# Side-chain replacements in a minibinder against a Bacteroidota ATPase domain

The site poses a problem of mixed chemistry: its helices present aromatic and aliphatic side chains among lysines, arginines and glutamates. A binder has to fit this surface while paying for any charged or polar group that it takes out of water. The target is a histidine kinase/HSP90-like ATPase domain-containing protein from Bacteroidota, and the sequence used may represent a single domain of it.

Target sequence: MTQVETNNILEFHGALTYPVIEDLLLAFTKKTKELELEFIIQKRLYSIMVECLENTLKYHFEINHPLHHHQTELSLSANEDILVLSIGNYVRNAEISKLVTKIDAMNALTLEEQNKLYRESIAKARISDKGGAGLGIIEIARNSRKQLKYFIHKEGIEFSFFIFEISLAKYPSKN

Starting minibinder, 76 residues: MSLPLFILRRLFSIGDEDERVEQLFFLLYDDDDDEEEFEEALERMKAEARATGFATPEEVERLAERVRELYRERKR

A model of the two together, with the target as the first chain:
Amino acid sequence: MTQVETNNILEFHGALTYPVIEDLLLAFTKKTKELELEFIIQKRLYSIMVECLENTLKYHFEINHPLHHHQTELSLSANEDILVLSIGNYVRNAEISKLVTKIDAMNALTLEEQNKLYRESIAKARISDKGGAGLGIIEIARNSRKQLKYFIHKEGIEFSFFIFEISLAKYPSKN
Amino acid sequence: MSLPLFILRRLFSIGDEDERVEQLFFLLYDDDDDEEEFEEALERMKAEARATGFATPEEVERLAERVRELYRERKR
């Protein structure tokens, strides 16, 4: 009989602000250092965290709806083999299909295809000046190297609580 | 990867220069990148950092050079 134990490493509930992000990154660094992860695993996890925070912050500024506060639910947990970052926030129902389509598209690509897309997107961002906003999902997928998950809890006609769940192997793969 | 503003602010708030070098190397290093791709990321970081004003151009260049040295040591 196999038991799975999950350690809660970091939790945050509330509005995501720059001072909060500073505190989260400090706590994240301290907590993940205590796990004694291999350098590349720690780097990948940090990159995923940064992309999630930036995406959520940008989304909060774009939405700015007075009835749904800028509420972020963030957690980092681990078991024997897997690290899991979960981040949730309210999204407009009208935007859900776009988010799902992007995630499903990344899940349909191999790592090699994701790497190619990433390099092409960086080249375009340098030329276009419109910035790299929206390229974070590629970065998340490349670093996760696992299927990306999402969960949607409908909360009325206009908004849902959208949870993005990213898994990462705790140890480097052996081929 | 473009480094977000809050990451650049954090990076240049590190008082110890050795820690700052290690943190930047950590941010930029990728097993899948060759040396040219690492250099492109480093040049992108320099441009982004200069645009913020969190550090002087000389400080940014010195940081980049130290990170480049660390990359070469790791690659042997």

Each variant makes one replacement in the binder and is compared with the baseline, the best design up to that point. All structures, and every gain, loss or lack of change, are computed estimates rather than measurements.

## Leu27Tyr

Replacing Leu27 with tyrosine in the binder's second helix weakens predicted binding. The leucine rests against target Tyr46, whereas the tyrosine variant cannot be placed reliably on the target. A longer, more rigid side chain may fit poorly here, although there are no trustworthy new contacts to confirm it. Leu27 stays.

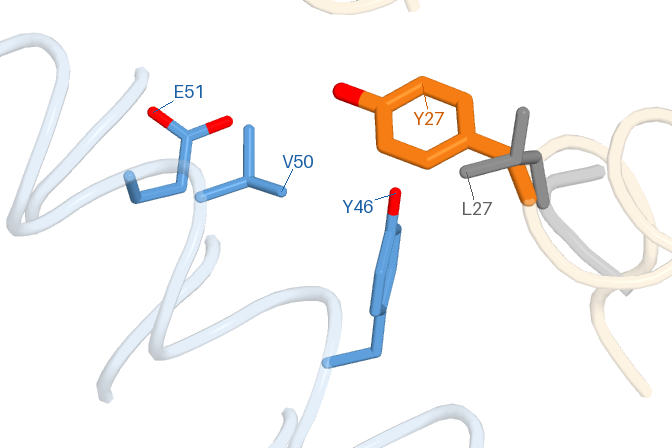
Leu27Tyr, with the old side chain in gray, the new one in orange, and target Tyr46, Val50 and Glu51 in blue. Throughout, dashed lines are the polar contacts of just the one model drawn; the description keeps to bonds found in a majority of the models.

## Asp31Glu

The loop replacement Asp31Glu ranks higher than the baseline. Aspartate lies against target Ile40; glutamate keeps that contact and adds salt bridges to target Arg44 and Arg145. The charge is unchanged, so the likely advantage is reach, with an extra methylene bringing the carboxylate to the arginines.

Elsewhere, binder Glu22 pairs with target Lys33 and binder Gln23 hydrogen-bonds to target Tyr46, while some contacts near the binder's N-terminus are lost. Glu31 is carried forward.

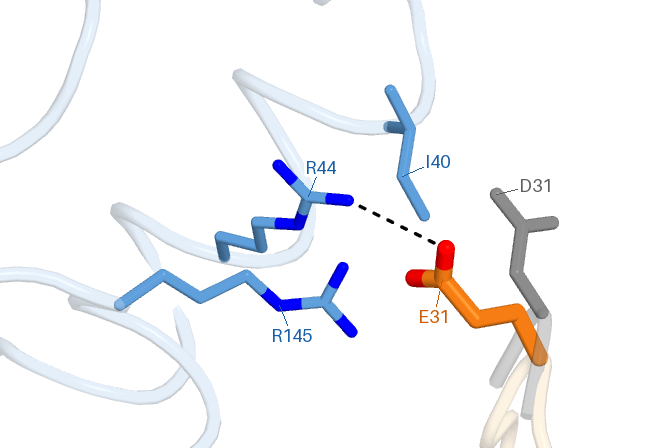
Asp31Glu beside target Ile40, Arg44 and Arg145.

## Arg44Glu

With Arg44Glu in the binder's third helix, predicted affinity is far lower. The arginine sits near target Arg126, so reversing its charge might be expected to turn repulsion into attraction. Instead, the variant yields no dependable arrangement of the complex, and the contacts do not explain why. The binder keeps Arg44.

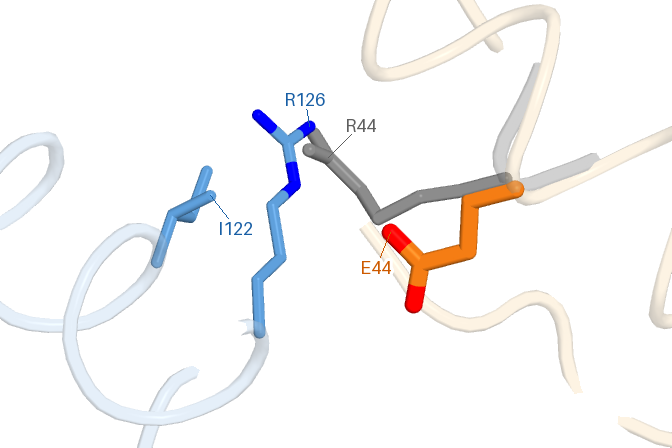
Binder Arg44Glu with target Ile122 and Arg126.

## Glu31Tyr

Glu31Tyr comes out far behind in the prediction. The loop glutamate touches target Ile40 and pairs with target Arg44 and Arg145, and with tyrosine the binder's placement becomes uncertain. A neutral ring cannot supply those salt bridges, which probably contributes to the drop. Glu31 remains.

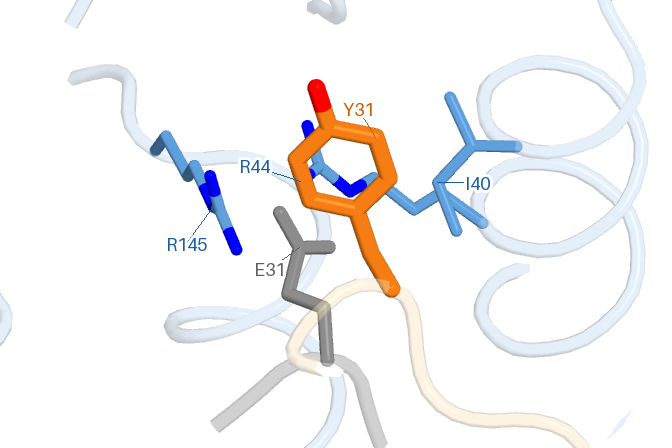
Glu31Tyr near target Ile40, Arg44 and Arg145.

## Asp32Lys

Changing the neighboring loop residue, Asp32, to lysine makes predicted binding much weaker. The aspartate forms a salt bridge with target Arg145, a hydrogen bond with target Asn115 and a backbone hydrogen bond with target Arg119. No reliable binding geometry emerges for the lysine variant, plausibly because it brings a positive charge into an already basic region. Asp32 is retained.

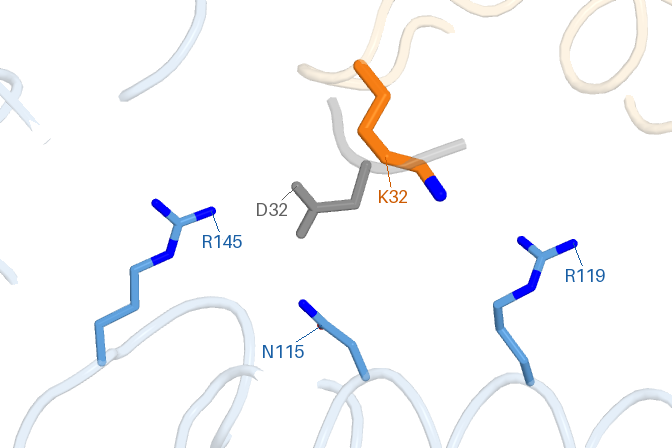
Asp32Lys with target Asn115, Arg119 and Arg145.

## Phe26Leu

Phe26Leu, in the second helix, comes out ahead in the prediction. Both side chains nestle among target Phe39, Gln42, Lys43 and Tyr46. The position's backbone hydrogen bond moves from target Ser47 to Lys43, and binder Glu22 loses its salt bridge with target Lys33.

An aromatic ring thus appears unnecessary for this packing. Leucine may let the helix settle more comfortably, but the contacts give no clear reason for the gain. This variant becomes the baseline.

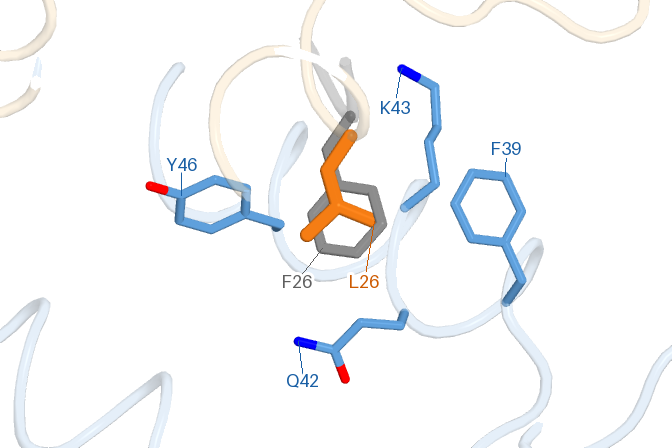
Phe26Leu among target Phe39, Gln42, Lys43 and Tyr46.

## Leu26Tyr

Predicted affinity is higher again when binder Leu26 becomes tyrosine. The new ring has the same packing partners, and the position now makes backbone hydrogen bonds with both target Lys43 and Ser47. Along the helix, binder Glu22 regains target Lys33, binder Gln23 hydrogen-bonds to target Thr29, and binder Leu27 meets target Ser47.

Since leucine outranks phenylalanine and tyrosine outranks leucine, neither size nor aromaticity alone explains the order. Tyrosine may suit these partly polar surroundings by combining packing with better hydrogen bonding along the helix. Tyr26 is carried forward.

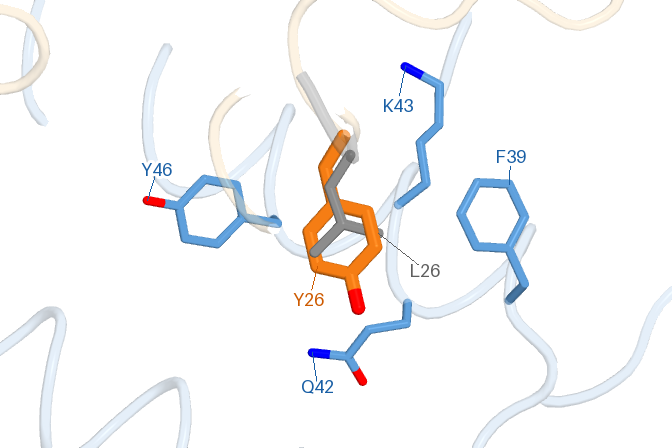
Binder Leu26Tyr among target Phe39, Gln42, Lys43 and Tyr46.

## Glu31Ser

The Glu31Ser variant ranks far lower. Serine hardly reaches target Ile40, Arg44 or Arg145, so the glutamate's packing and salt bridges disappear. Binder Arg10 also loses its salt bridge with target Glu22. Taken with aspartate and tyrosine, serine suggests that this loop position needs negative charge and sufficient length together. The baseline keeps Glu31.

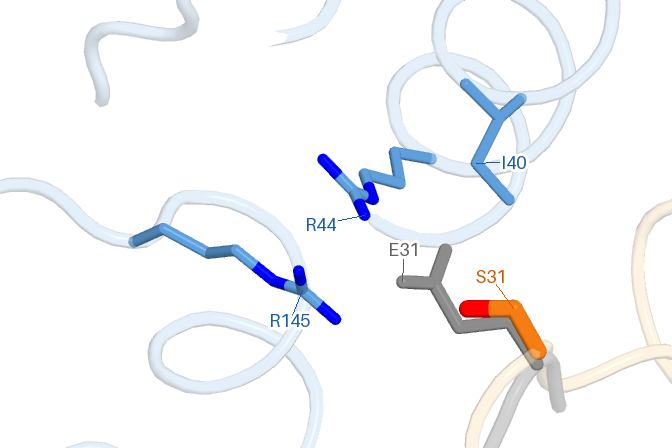
Glu31Ser with target Ile40, Arg44 and Arg145.

## Arg44Glu with Tyr26 present

Made in the baseline that now carries Tyr26, binder Arg44Glu gives weaker predicted binding. The arginine only grazes target Ile122, while the glutamate forms a salt bridge with target Arg126. That apparently favorable exchange does not account for the result. The arginine may help support the acid-rich binder's own fold, an inference that would fit both tests of this replacement. It stays in place.

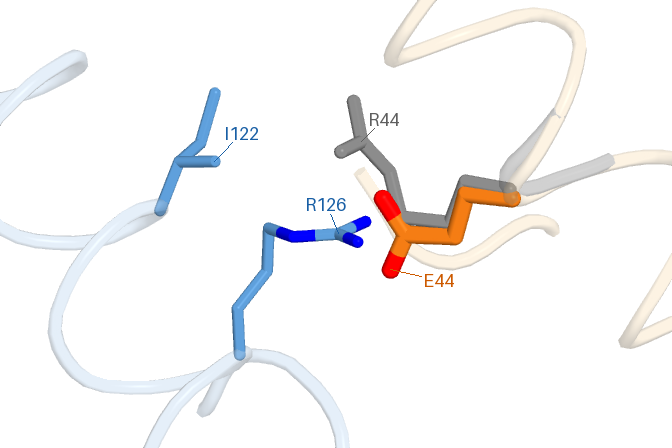
Binder Arg44Glu beside target Ile122 and Arg126.

## Met1Glu

At the binder's N-terminus, Met1Glu leaves predicted affinity much lower. Methionine lies against target Glu139; glutamate instead makes a backbone hydrogen bond with target Tyr18, and the binder shifts on the target. Binder Leu3 picks up target Tyr18, Ile21 and Leu53, while binder Phe6 loses target Ile21 and Leu25.

Repulsion from target Glu139 could be what displaces the terminus and disturbs the first helix. Met1 is kept.

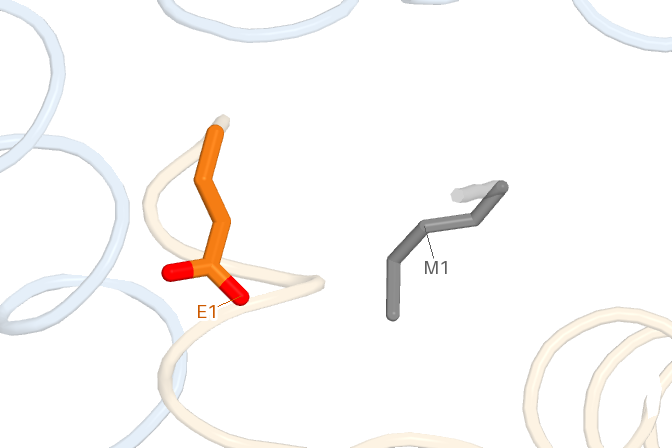
Met1Glu, with the old binder overlaid on the new pose and no target residue near enough to draw.

## Phe6Trp

Phe6Trp, in the first helix, leaves predicted binding about the same. Either ring contacts a largely hydrophobic patch made of target Tyr18, Ile21, Leu25, Val50, Leu53, Glu54 and Leu57. Tryptophan adds a hydrogen bond to target Glu54, but binder Pro4 and Leu27 lose contact with target Val50 and Ser47, respectively. The patch seems to accept a larger ring, with gains and losses roughly canceling. Phe6 stays in the baseline.

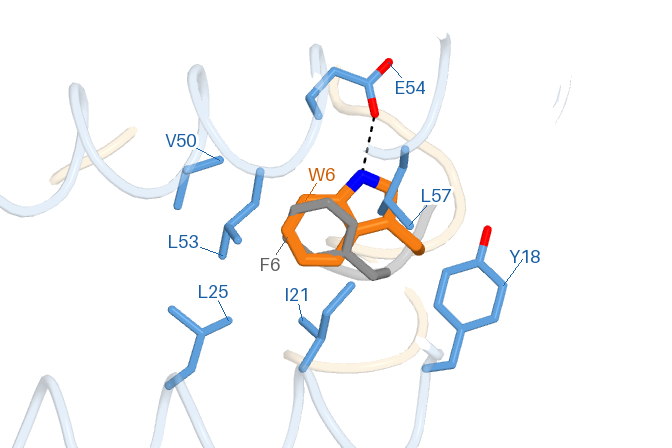
Phe6Trp against target Tyr18, Ile21, Leu25, Val50, Leu53, Glu54 and Leu57.

## Phe25Pro

Proline in place of Phe25 puts the design far behind in the prediction. The phenylalanine leans on target Phe39, and the variant has no well-defined bound position. Proline both removes the aromatic surface and lacks the backbone NH that the second helix would use for hydrogen bonding. Either effect could be responsible, and this variant does not separate them. Phe25 remains.

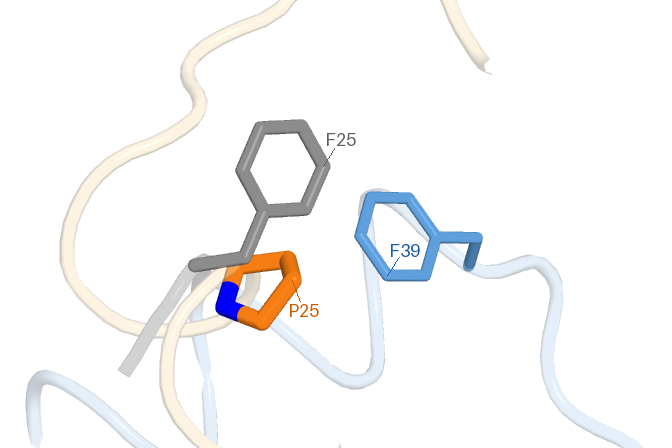
Phe25Pro next to target Phe39.

## Glu19Ser

Glu19Ser, also in the second helix, ranks about level with the baseline. Glutamate touches target Thr29, whereas serine has no persistent partner, and a salt bridge appears elsewhere between binder Glu40 and target Arg126. The threonine contact seems either minor or easily compensated. The replacement is not adopted.

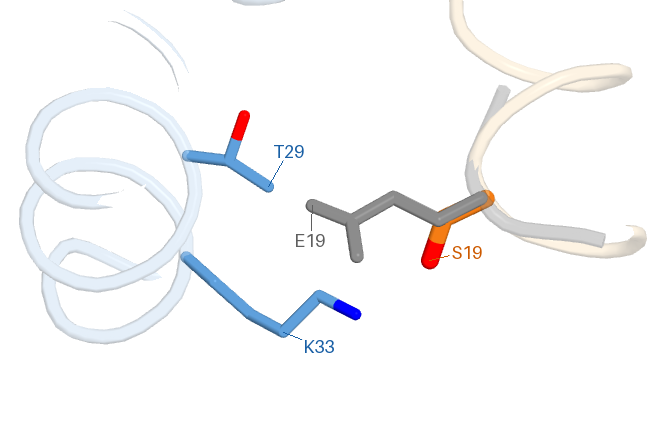
Glu19Ser with target Thr29 and Lys33.

## Arg10Tyr

Predicted binding is stronger with Arg10Tyr in the first helix. Arginine pairs with target Glu22 and touches target Leu25. Tyrosine gives up the salt bridge and lies across target Glu22, Leu25 and Leu26. Covering the leucines with a ring may be worth more than an ion pair that must compete with water.

Binder Glu19 also gains a salt bridge with target Lys33, while a few contacts lapse, including the backbone hydrogen bond between binder Tyr26 and target Ser47. Tyr10 joins the baseline.

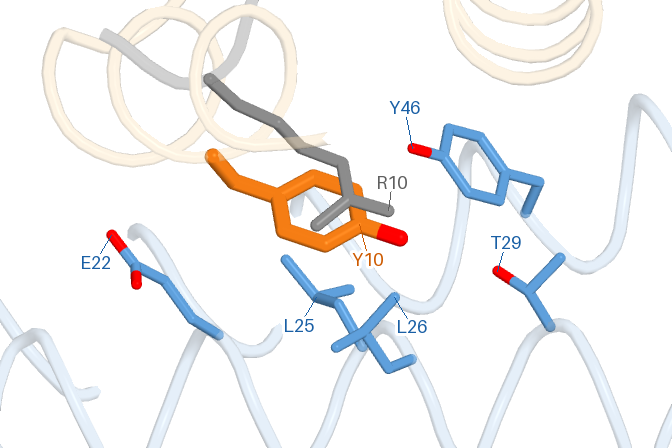
Arg10Tyr with target Glu22, Leu25, Leu26, Thr29 and Tyr46.

## Phe6Asn

Phe6Asn lowers predicted affinity. Asparagine keeps contact with target Tyr18 and hydrogen-bonds to target Glu54, but loses the ring's packing against target Ile21, Val50, Leu53 and Leu57. Tryptophan also bonds to that glutamate, yet preserves the packing and holds its rank. Hydrophobic coverage therefore appears to matter more here than the hydrogen bond. Phe6 is retained.

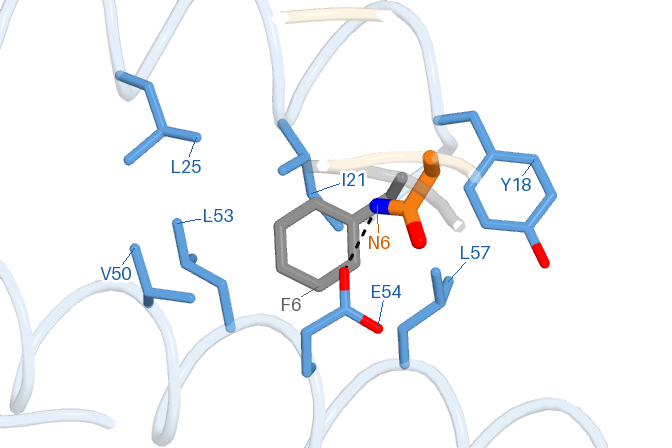
Phe6Asn with target Tyr18, Ile21, Leu25, Val50, Leu53, Glu54 and Leu57.

## Gly15Glu

The prediction is essentially unchanged by Gly15Glu, in the loop between the first two helices. Neither residue makes lasting contact with the target, which probably explains why the added charge matters so little. Binder Met1 loses its contact with target Ile122 at no evident cost. The baseline keeps Gly15.

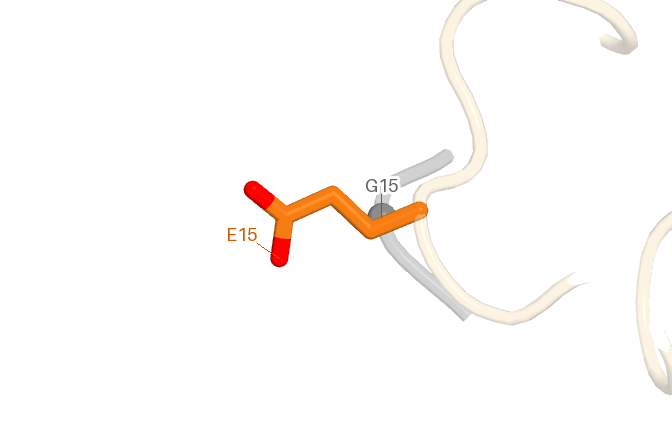
Gly15Glu, with no target residue close enough to show.

## Ser13Lys

Ser13Lys, in the first helix, ranks lower. Like serine, lysine only brushes target Glu22, forming no salt bridge despite the opposite charge. The binder shifts: its Leu5 and Phe6 gain backbone hydrogen bonds to target Glu54, but Phe6 leaves target Tyr18 and Ile21. That lost packing may explain the decline, although the local contacts do not reveal what causes the shift. Ser13 stays.

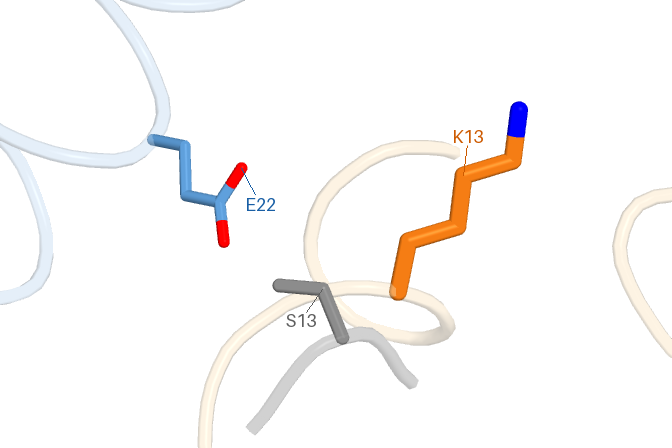
Ser13Lys near target Glu22.

## Arg10Tyr, Phe26Tyr and Asp31Glu together

The best design overall carries Arg10Tyr, Asp31Glu and Phe26Tyr, the last reached by way of leucine. It ranks far higher than the starting design, and its interface is predicted with confidence.

Final sequence: MSLPLFILRYLFSIGDEDERVEQLFYLLYDEDDDEEEFEEALERMKAEARATGFATPEEVERLAERVRELYRERKR

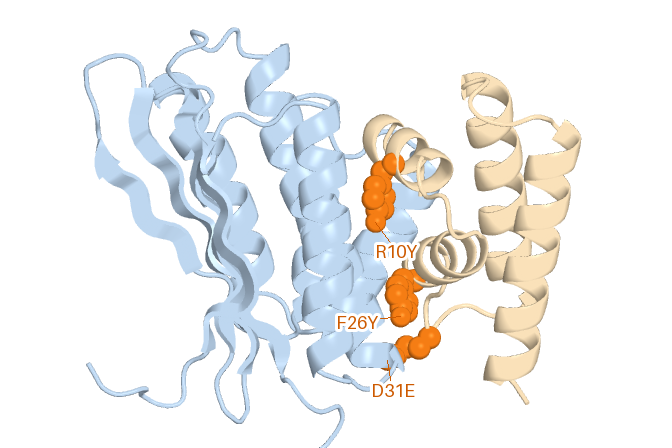
The whole final complex, with the target in pale blue, the binder in pale orange, and the side chains of Arg10Tyr, Phe26Tyr and Asp31Glu as orange spheres.

## What the target wants from a binder

On the binder's first helix, the predictions favor broad nonpolar contact. Position 6 takes phenylalanine or tryptophan to cover the patch around target Ile21, Val50 and Leu53. At position 10, tyrosine against target Leu25 and Leu26 is preferred to a salt-bridging arginine.

On the second helix, they favor Phe25 against target Phe39, Leu27 against target Tyr46, and a residue at position 26 that packs against both rings. Tyrosine is the best of those tried there, followed by leucine.

In the following loop, the preference is for acidic side chains facing the target's arginines. Glutamate at position 31 reaches target Arg44 and Arg145, and aspartate at position 32 is strongly preferred to lysine. Binder positions 15 and 19 appear more tolerant, though each is tested with only one replacement.

The predictions argue against neutralizing binder position 31, making 32 positive, or placing asparagine at 6, proline at 25 or tyrosine at 27. Charge changes at the margins also call for caution: Met1Glu, Ser13Lys and Arg44Glu all rank lower, the last even when it forms a new salt bridge.